The target is the 16S rRNA processing protein RimM from Mycobacterium tuberculosis.

Target sequence: MIDADDLPPIDEPDTYYDHQLVGLMVQTATGEGVGVVTEVVHTAAGELLAVKRDSDEVLVPFVRAIVTSVSLDDGIVEIDPPHGLLNLE

Starting nanobody sequence: QVQLQESGGGSVQAGGSLKLSCAASGRTSSLYAMGWFRQAPGQDREFVATIINYVMTLYADSVKGRFTISRDNAKNTGYLQMNSLKPEDTAVYYCAATTRLPSKNEGYYQYWGQGTQVTVSS

Folding the sequences together gives this model.
């Protein structure tokens, strides 16, 4: 491919490199802070975000049922997990 | 609520295999993740593996490639297939489960079994 290196990456809302996701702030749809993405875990069935809170981590499946938006510009991952699935207390 | 009972522990020579089972009873339909932790004498309990929503699996680095976690929804039973066992794998293995998003941190798991001993001789 003569011009493959010249092609810009397609801006794909659901396709991200690990380094793009690590460091993003995770918050709920109501703006409640959850933590910071520290690792993307790749499994045969999909990806998990390791989201660090103080001294522990919660594992958040990177799926549309839970992750509603990713804004690299704002540095934010928004989640809206089913009621009761996330307990920050 | 949910009660967990481990089975399948025992003694085996290094290089051998064991398969642990964790039978769940009670309100099991709400369980989101099941996992395994282990505790060797004189050590803190450590994460081994977890399976999330029946499909997504995470392993401690020390067992990756040797252990396989799975879950049978119809039988409400989780499994840990342990291959290529080493003396360092000797520990009491605990099944754990939660209705919430899990973690490698044991504090995220609401329900615990009593543990099953695994002993690996050199």
């Amino acid at each position: 491919m003569i011009d493959a290196d010249d092609l810009p990456p397609i801006d794909e809302p659901d396709t991200y490199y690990d380094h793009q996701l690590v460091g993003l702030m995770v918050q709920t749809a109501t703006g409640e802070g959850v933590g910071v993405v520290t690792e993307v875990v790749h499994t045969a069935a999909g990806e998990l975000l390791a989201v660090k809170r103080d001294s522990d981590e919660v594992l958040v499946p990177f799926v549309r049922a839970i992750v509603t938006s990713v804004s690299l510009d704002d540095g934010i991952v928004e989640i809206d997990p089913p009621h009761g699935l996330l307990n920050l207390e | 609520q949910v009660q967990l009972q481990e089975s399948g522990g025992g003694s085996v020579q290094a290089g051998g295999s064991l398969k642990l089972s964790c039978a769940a009873s009670g309100r099991t339909s709400s369980l989101y993740a099941m996992g395994w932790f282990r505790q060797a004498p004189g050590q803190d309990r450590e994460f081994v593996a977890t399976i999330i929503n029946y499909v997504m699996t995470l392993y401690a680095d020390s067992v990756k490639g040797r252990f396989t976690i799975s879950r049978d929804n119809a039988k409400n039973t989780g499994y840990l297939q342990m291959n290529s066992l080493k003396p360092e794998d000797t520990a009491v293995y605990y099944c754990a489960a939660t209705t919430r998003l899990p973690s490698k941190n044991e504090g995220y798991y609401q329900y615990w079994g009593q543990g099953t001993q695994v002993t690996v001789s050199s």

All structures here are predicted, and every binding outcome is computed from them rather than measured.

## Step 1: Aspartate at 103

When S to D at binder position 103 (CDR3; each chain is numbered sequentially) is introduced, the predicted complex is much weaker. S103 hydrogen-bonds to the backbone of target E57, whereas the mutant cannot be placed reliably. Aspartate probably fits poorly here, adding both bulk and negative charge beside an acidic residue. The starting design remains the baseline.

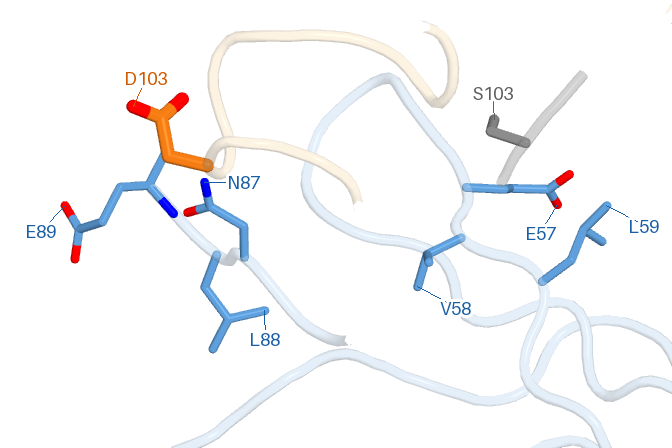
S to D at position 103, overlaid on the baseline pose, with the old side chain gray, the new one orange and target residues, including E57, V58 and L59, blue. Throughout, dashed lines are the polar contacts of just the one model drawn; only those that persist from model to model count as bonds in the text.

## Step 2: Leucine at 102

Following P to L at position 102 in CDR3, the binder is predicted to bind far more weakly. P102 rests against target L59, and their backbones share a hydrogen bond. No dependable binding mode emerges with leucine, suggesting that proline's rigidity shapes the loop for this pairing.

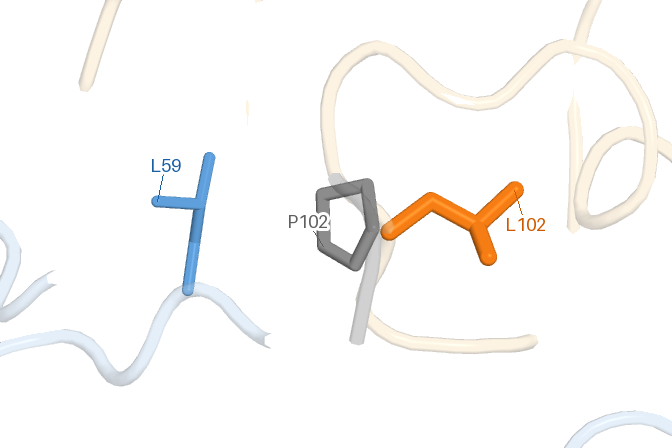
P to L at position 102, beside target L59.

## Step 3: Aspartate at 32

When Y to D at position 32 in CDR1 is modeled, the complex is destabilized. Y32 lies against target P61 and L85, while the mutant's placement is uncertain. A short, charged side chain is probably a poor cover for this nonpolar patch.

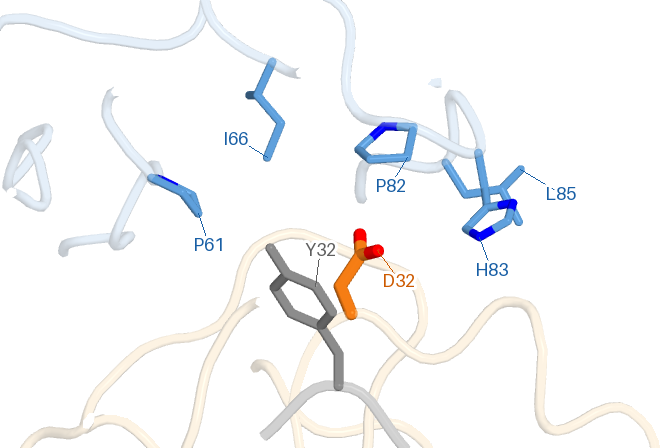
Y to D at position 32, near target P61, P82 and L85.

## Step 4: Valine at 50, proline at 103

The predicted effect of T to V at position 50 (CDR2) with S to P at position 103 is strongly negative. T50 only grazes target L59, and S103 bonds to the target E57 backbone. Proline removes the hydroxyl and constrains the loop, a plausible cause, but the mutant's geometry is unresolved and neither mutation is isolated.

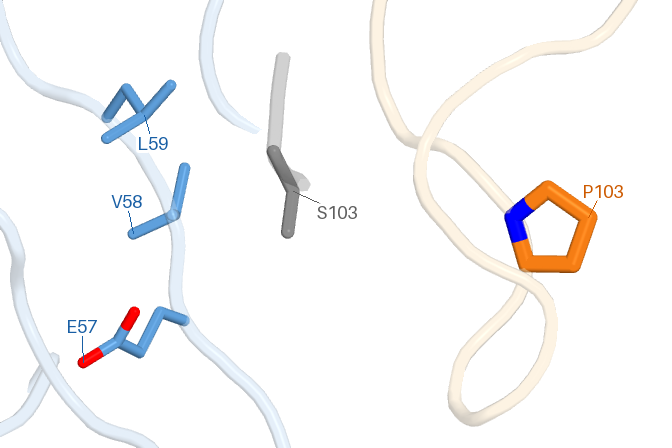
S to P at position 103, overlaid on the baseline pose, with target E57, V58 and L59.

## Step 5: Alanine at 56

When M to A at position 56 in CDR2 is introduced, the modeled complex is much weaker. M56 covers target A45, G46, L48 and P61; the alanine variant finds no clear orientation. A methyl group is likely too small to fill this hydrophobic site.

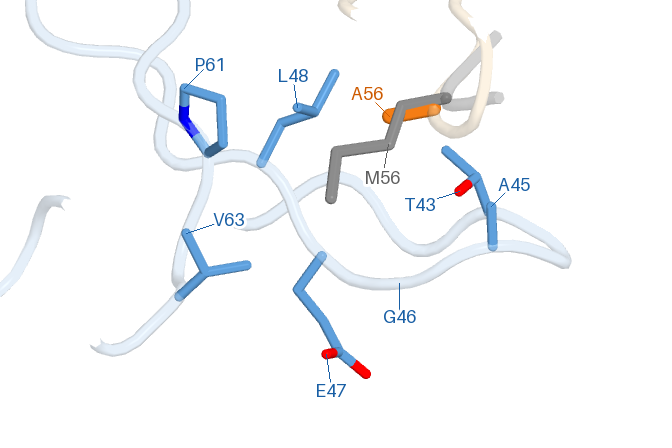
M to A at position 56, facing target A45, G46, L48 and P61.

## Step 6: Arginine at 58

Following L to R at position 58 in CDR2, the binder is expected to bind far more weakly. Its leucine touches target V41 and L59, and with arginine the docking becomes uncertain. A long, charged side chain presumably suits these aliphatic neighbors poorly.

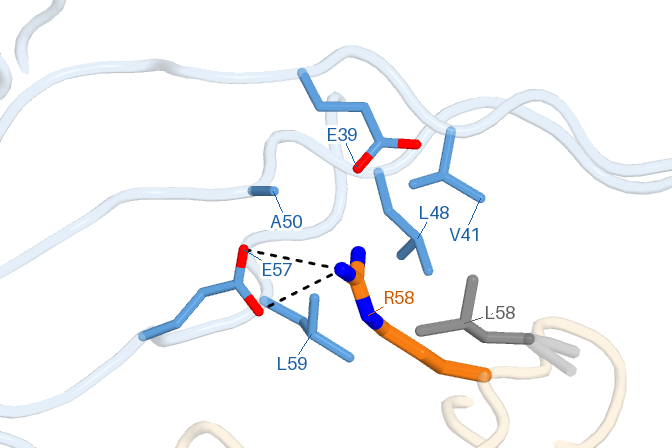
L to R at position 58, near target E39, V41 and L59.

## Step 7: Valine at 58

When L to V at position 58 is modeled, the complex is stabilized. Valine keeps the hydrophobic contact with target L59 but loses the one with V41. A compact side chain may fit more easily, although the contacts alone do not explain the gain. The mutation enters the baseline.

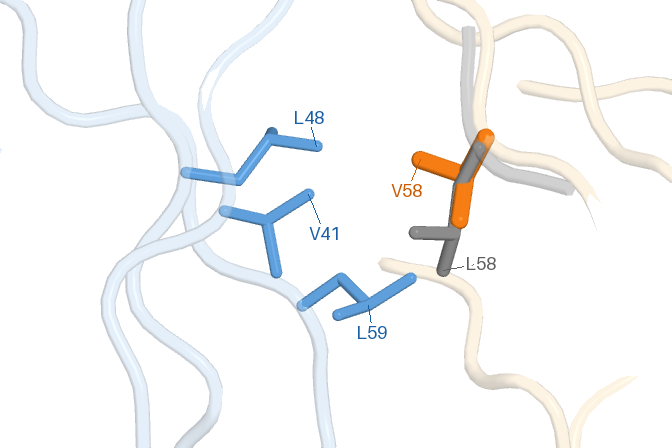
L to V at position 58, with target V41, L48 and L59.

## Step 8: Lysine at 103

The effect of S to K at position 103 on computed binding is strongly negative. The hydroxyl facing the target E57 backbone is gone, and no reliable arrangement results. Since aspartate also fares badly, size and hydrogen-bond geometry seem more important here than the sign of the charge.

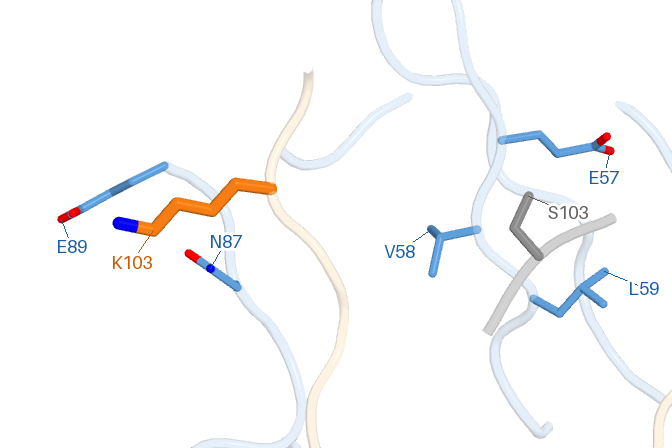
S to K at position 103, overlaid on the baseline pose, near target E57, V58 and E89.

## Step 9: Lysine at 100

When R to K at position 100 in CDR3 is introduced, the predicted complex is about as tight as before. Both residues lean on target N87, so either long, basic side chain appears adequate. The baseline keeps R100.

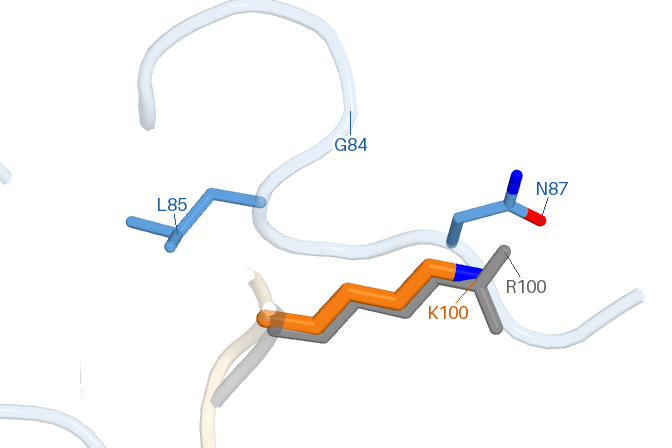
R to K at position 100, with target G84, L85 and N87.

## Step 10: Phenylalanine at 56

Following M to F at position 56, the binder is predicted to bind more strongly. F56 retains methionine's contacts with target G46, L48 and P61 and also reaches A45 and V63, while binder L101 gains contact with target V60. The broad aromatic ring probably fills the nonpolar site more completely. F56 joins V58 in the baseline.

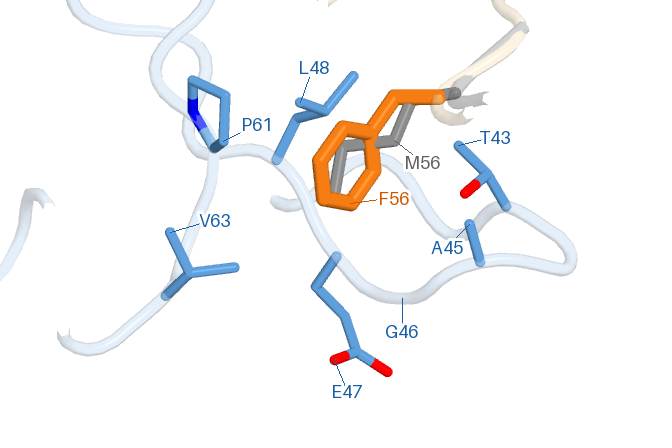
M to F at position 56, among target A45, L48, P61 and V63.

## Step 11: Arginine at 107

When G to R at position 107 in CDR3 is modeled, the complex is destabilized. Glycine has no persistent contact; arginine forms a salt bridge with target D56 but also approaches the like-charged target R53. Binder Y32 and L101 pick up target P82 and P81, respectively, while target L85 loses its packing with Y32 and R100 and its backbone hydrogen bond with L101. Repulsion and this rearrangement may outweigh the salt bridge.

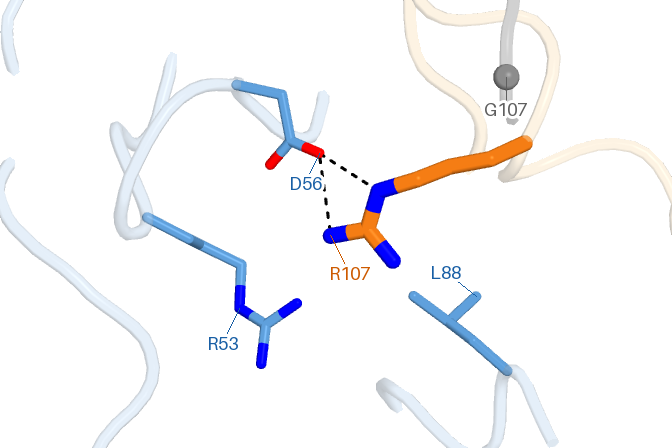
G to R at position 107, with target R53, D56 and L88.

## Step 12: Threonine at 56, glutamate at 102

The predicted effect of F to T at position 56 with P to E at position 102 is strongly negative. The pair removes both the ring covering the patch around target L48 and the proline paired with target L59, leaving no well-defined complex. Lost packing and a looser loop could each contribute.

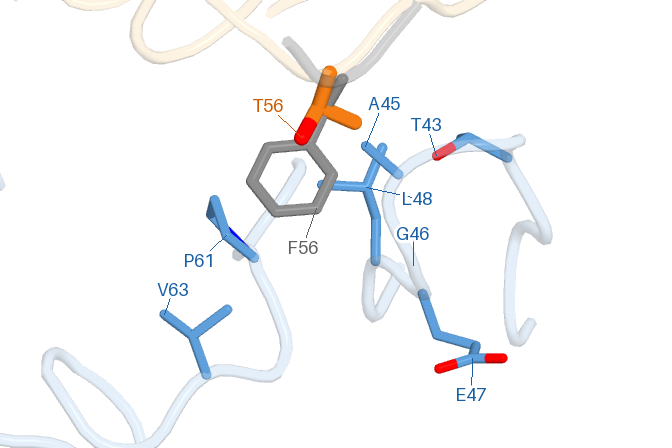
F to T at position 56, overlaid on the baseline pose, near target A45, L48 and P61.

## Step 13: Threonine at 103

When S to T at position 103 is introduced, the computed complex is much weaker. Threonine presses against target E57 and V58 instead of bonding to the E57 backbone. Binder R100 also loses contact with target L85, and binder Y108 with target V58. Even an added methyl group appears to crowd this site.

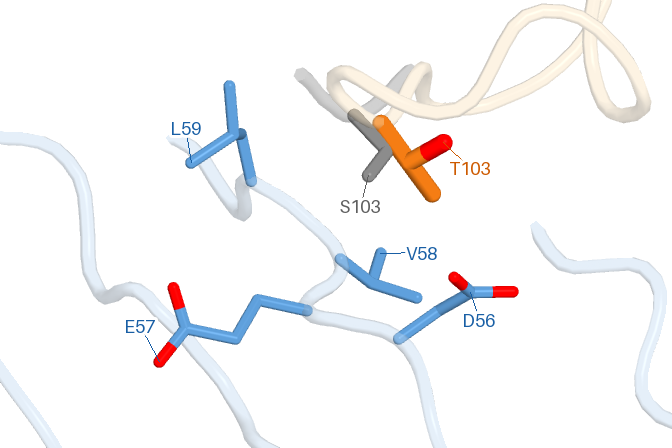
S to T at position 103, alongside target D56, E57, V58 and L59.

## Step 14: Glycine at 100

Following R to G at position 100, the binder is expected to bind far more weakly. Arginine lies along target L85 and N87, whereas glycine merely brushes P82 and N87. Given that lysine is tolerated, a long side chain seems necessary to reach this target loop; glycine may also loosen CDR3.

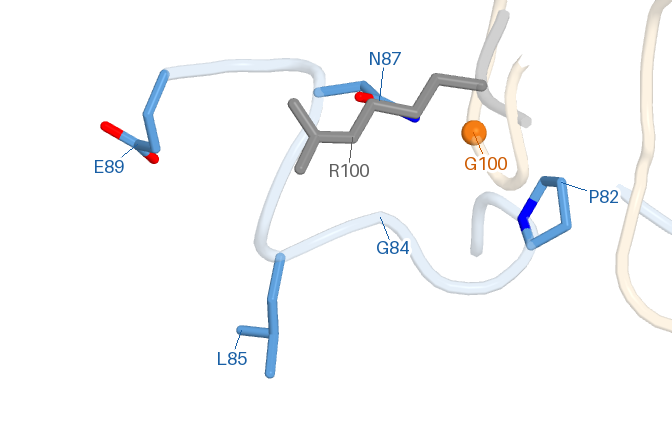
R to G at position 100, near target P82, L85 and N87.

## Step 15: Methionine at 56, phenylalanine at 102

When F to M at position 56 and P to F at position 102 are modeled together, the complex is greatly destabilized. Neither the packing around target L48 nor the backbone bond to target L59 can be established for this variant. Methionine supports a defined interface in earlier baselines, so the proline replacement is the likelier main cause, consistent with step 2.

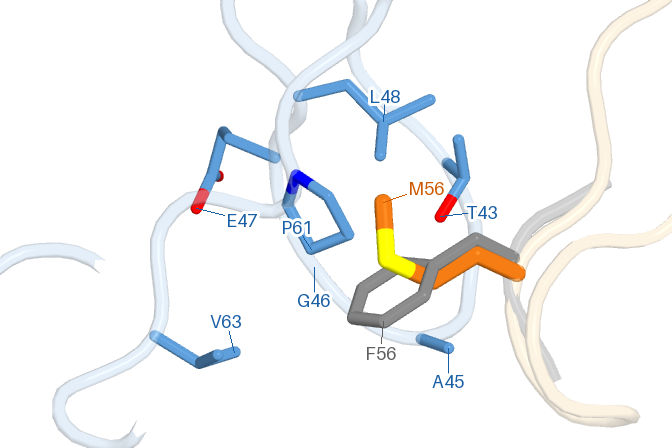
F to M at position 56, overlaid on the baseline pose, near target L48, P61 and V63.

## Step 16: Leucine at 56

The effect of F to L at position 56 on predicted binding is negative. Leucine keeps target A45, G46, L48 and P61 but misses V63, and binder L101 loses target V60. Hydrophobicity alone apparently does not replace the ring's reach, and F56 stays.

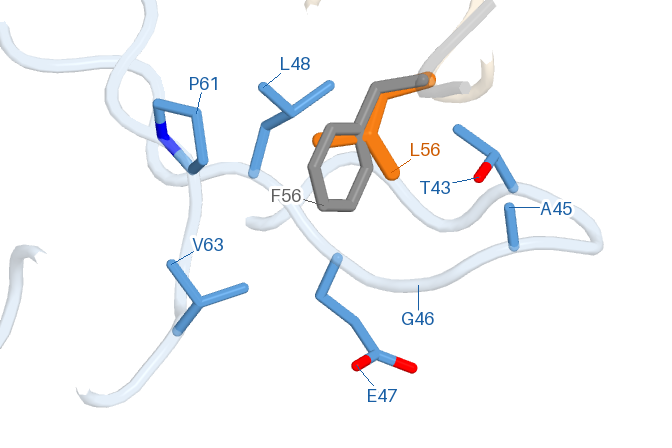
F to L at position 56, facing target A45, L48, P61 and V63.

## Step 17: Arginines at 104 and 108

When K to R at position 104 and Y to R at position 108 are introduced in CDR3, the predicted complex is tighter. K104 only skims target L59, whereas R104 forms salt bridges with target E39 and E57, and adds packing and a backbone hydrogen bond with E57. R108 stays against target D56, giving up tyrosine's hydrogen bond to it and contact with target V58, and bonds to the backbones of target L86 and N87.

Binder R100 gains a hydrogen bond to the target N87 backbone and S103 settles against target E57, although L101 loses target V60. Arginine's charge and hydrogen-bond donors plausibly suit this acidic region, but the two contributions cannot be separated. Both mutations are kept.

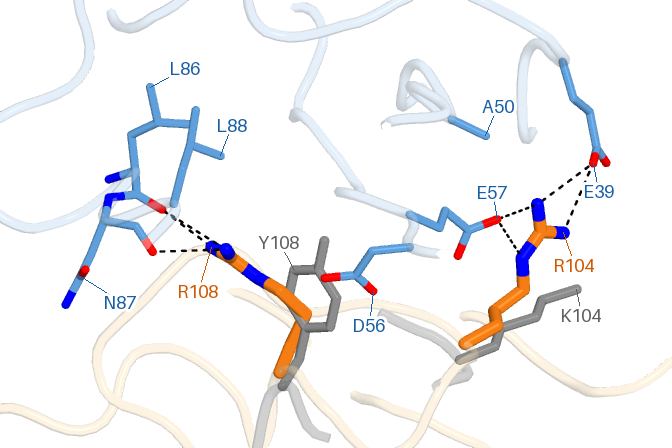
K to R at position 104 and Y to R at position 108, near target E39, D56, E57, L86 and N87.

## Final design

The best design carries F56, V58, R104 and R108 and is predicted to bind far more strongly than the starting nanobody.

Final sequence: QVQLQESGGGSVQAGGSLKLSCAASGRTSSLYAMGWFRQAPGQDREFVATIINYVFTVYADSVKGRFTISRDNAKNTGYLQMNSLKPEDTAVYYCAATTRLPSRNEGRYQYWGQGTQVTVSS

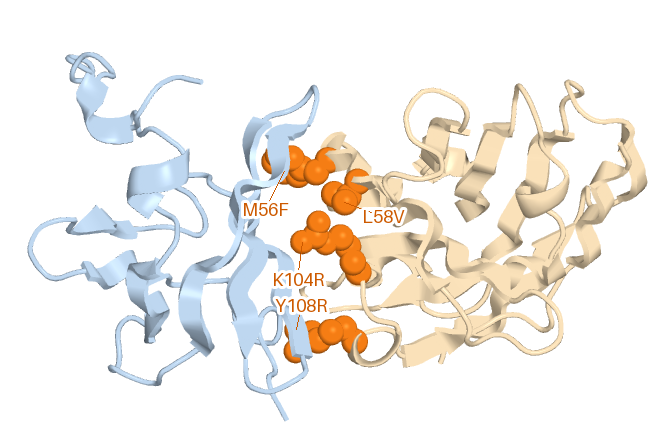
The final complex, with the target pale blue, the binder pale orange and side chains that differ from the start as orange spheres.

## What the predictions favor

In CDR1 and CDR2, the predictions favor hydrophobic coverage. Binder position 56 does best with phenylalanine over target A45, G46, L48 and P61, position 58 with a compact valine near target V41 and L59, and position 32 with its tyrosine against target L85.

In CDR3, they favor preserving the backbone hydrogen bonds from binder L101 and P102 to target L85 and L59, with proline at 102, serine at 103 and a long, basic side chain at 100. Arginines at 104 and 108, tested only together, complement target E39, D56 and E57 and the nearby loop backbone.

The predictions disfavor shrinking binder residues 56 or 100, placing aspartate at 32 or arginine at 58, and every tested replacement of P102 or S103. Positive charge also needs the right location: arginine at 107, close to target R53, weakens predicted binding despite forming a salt bridge.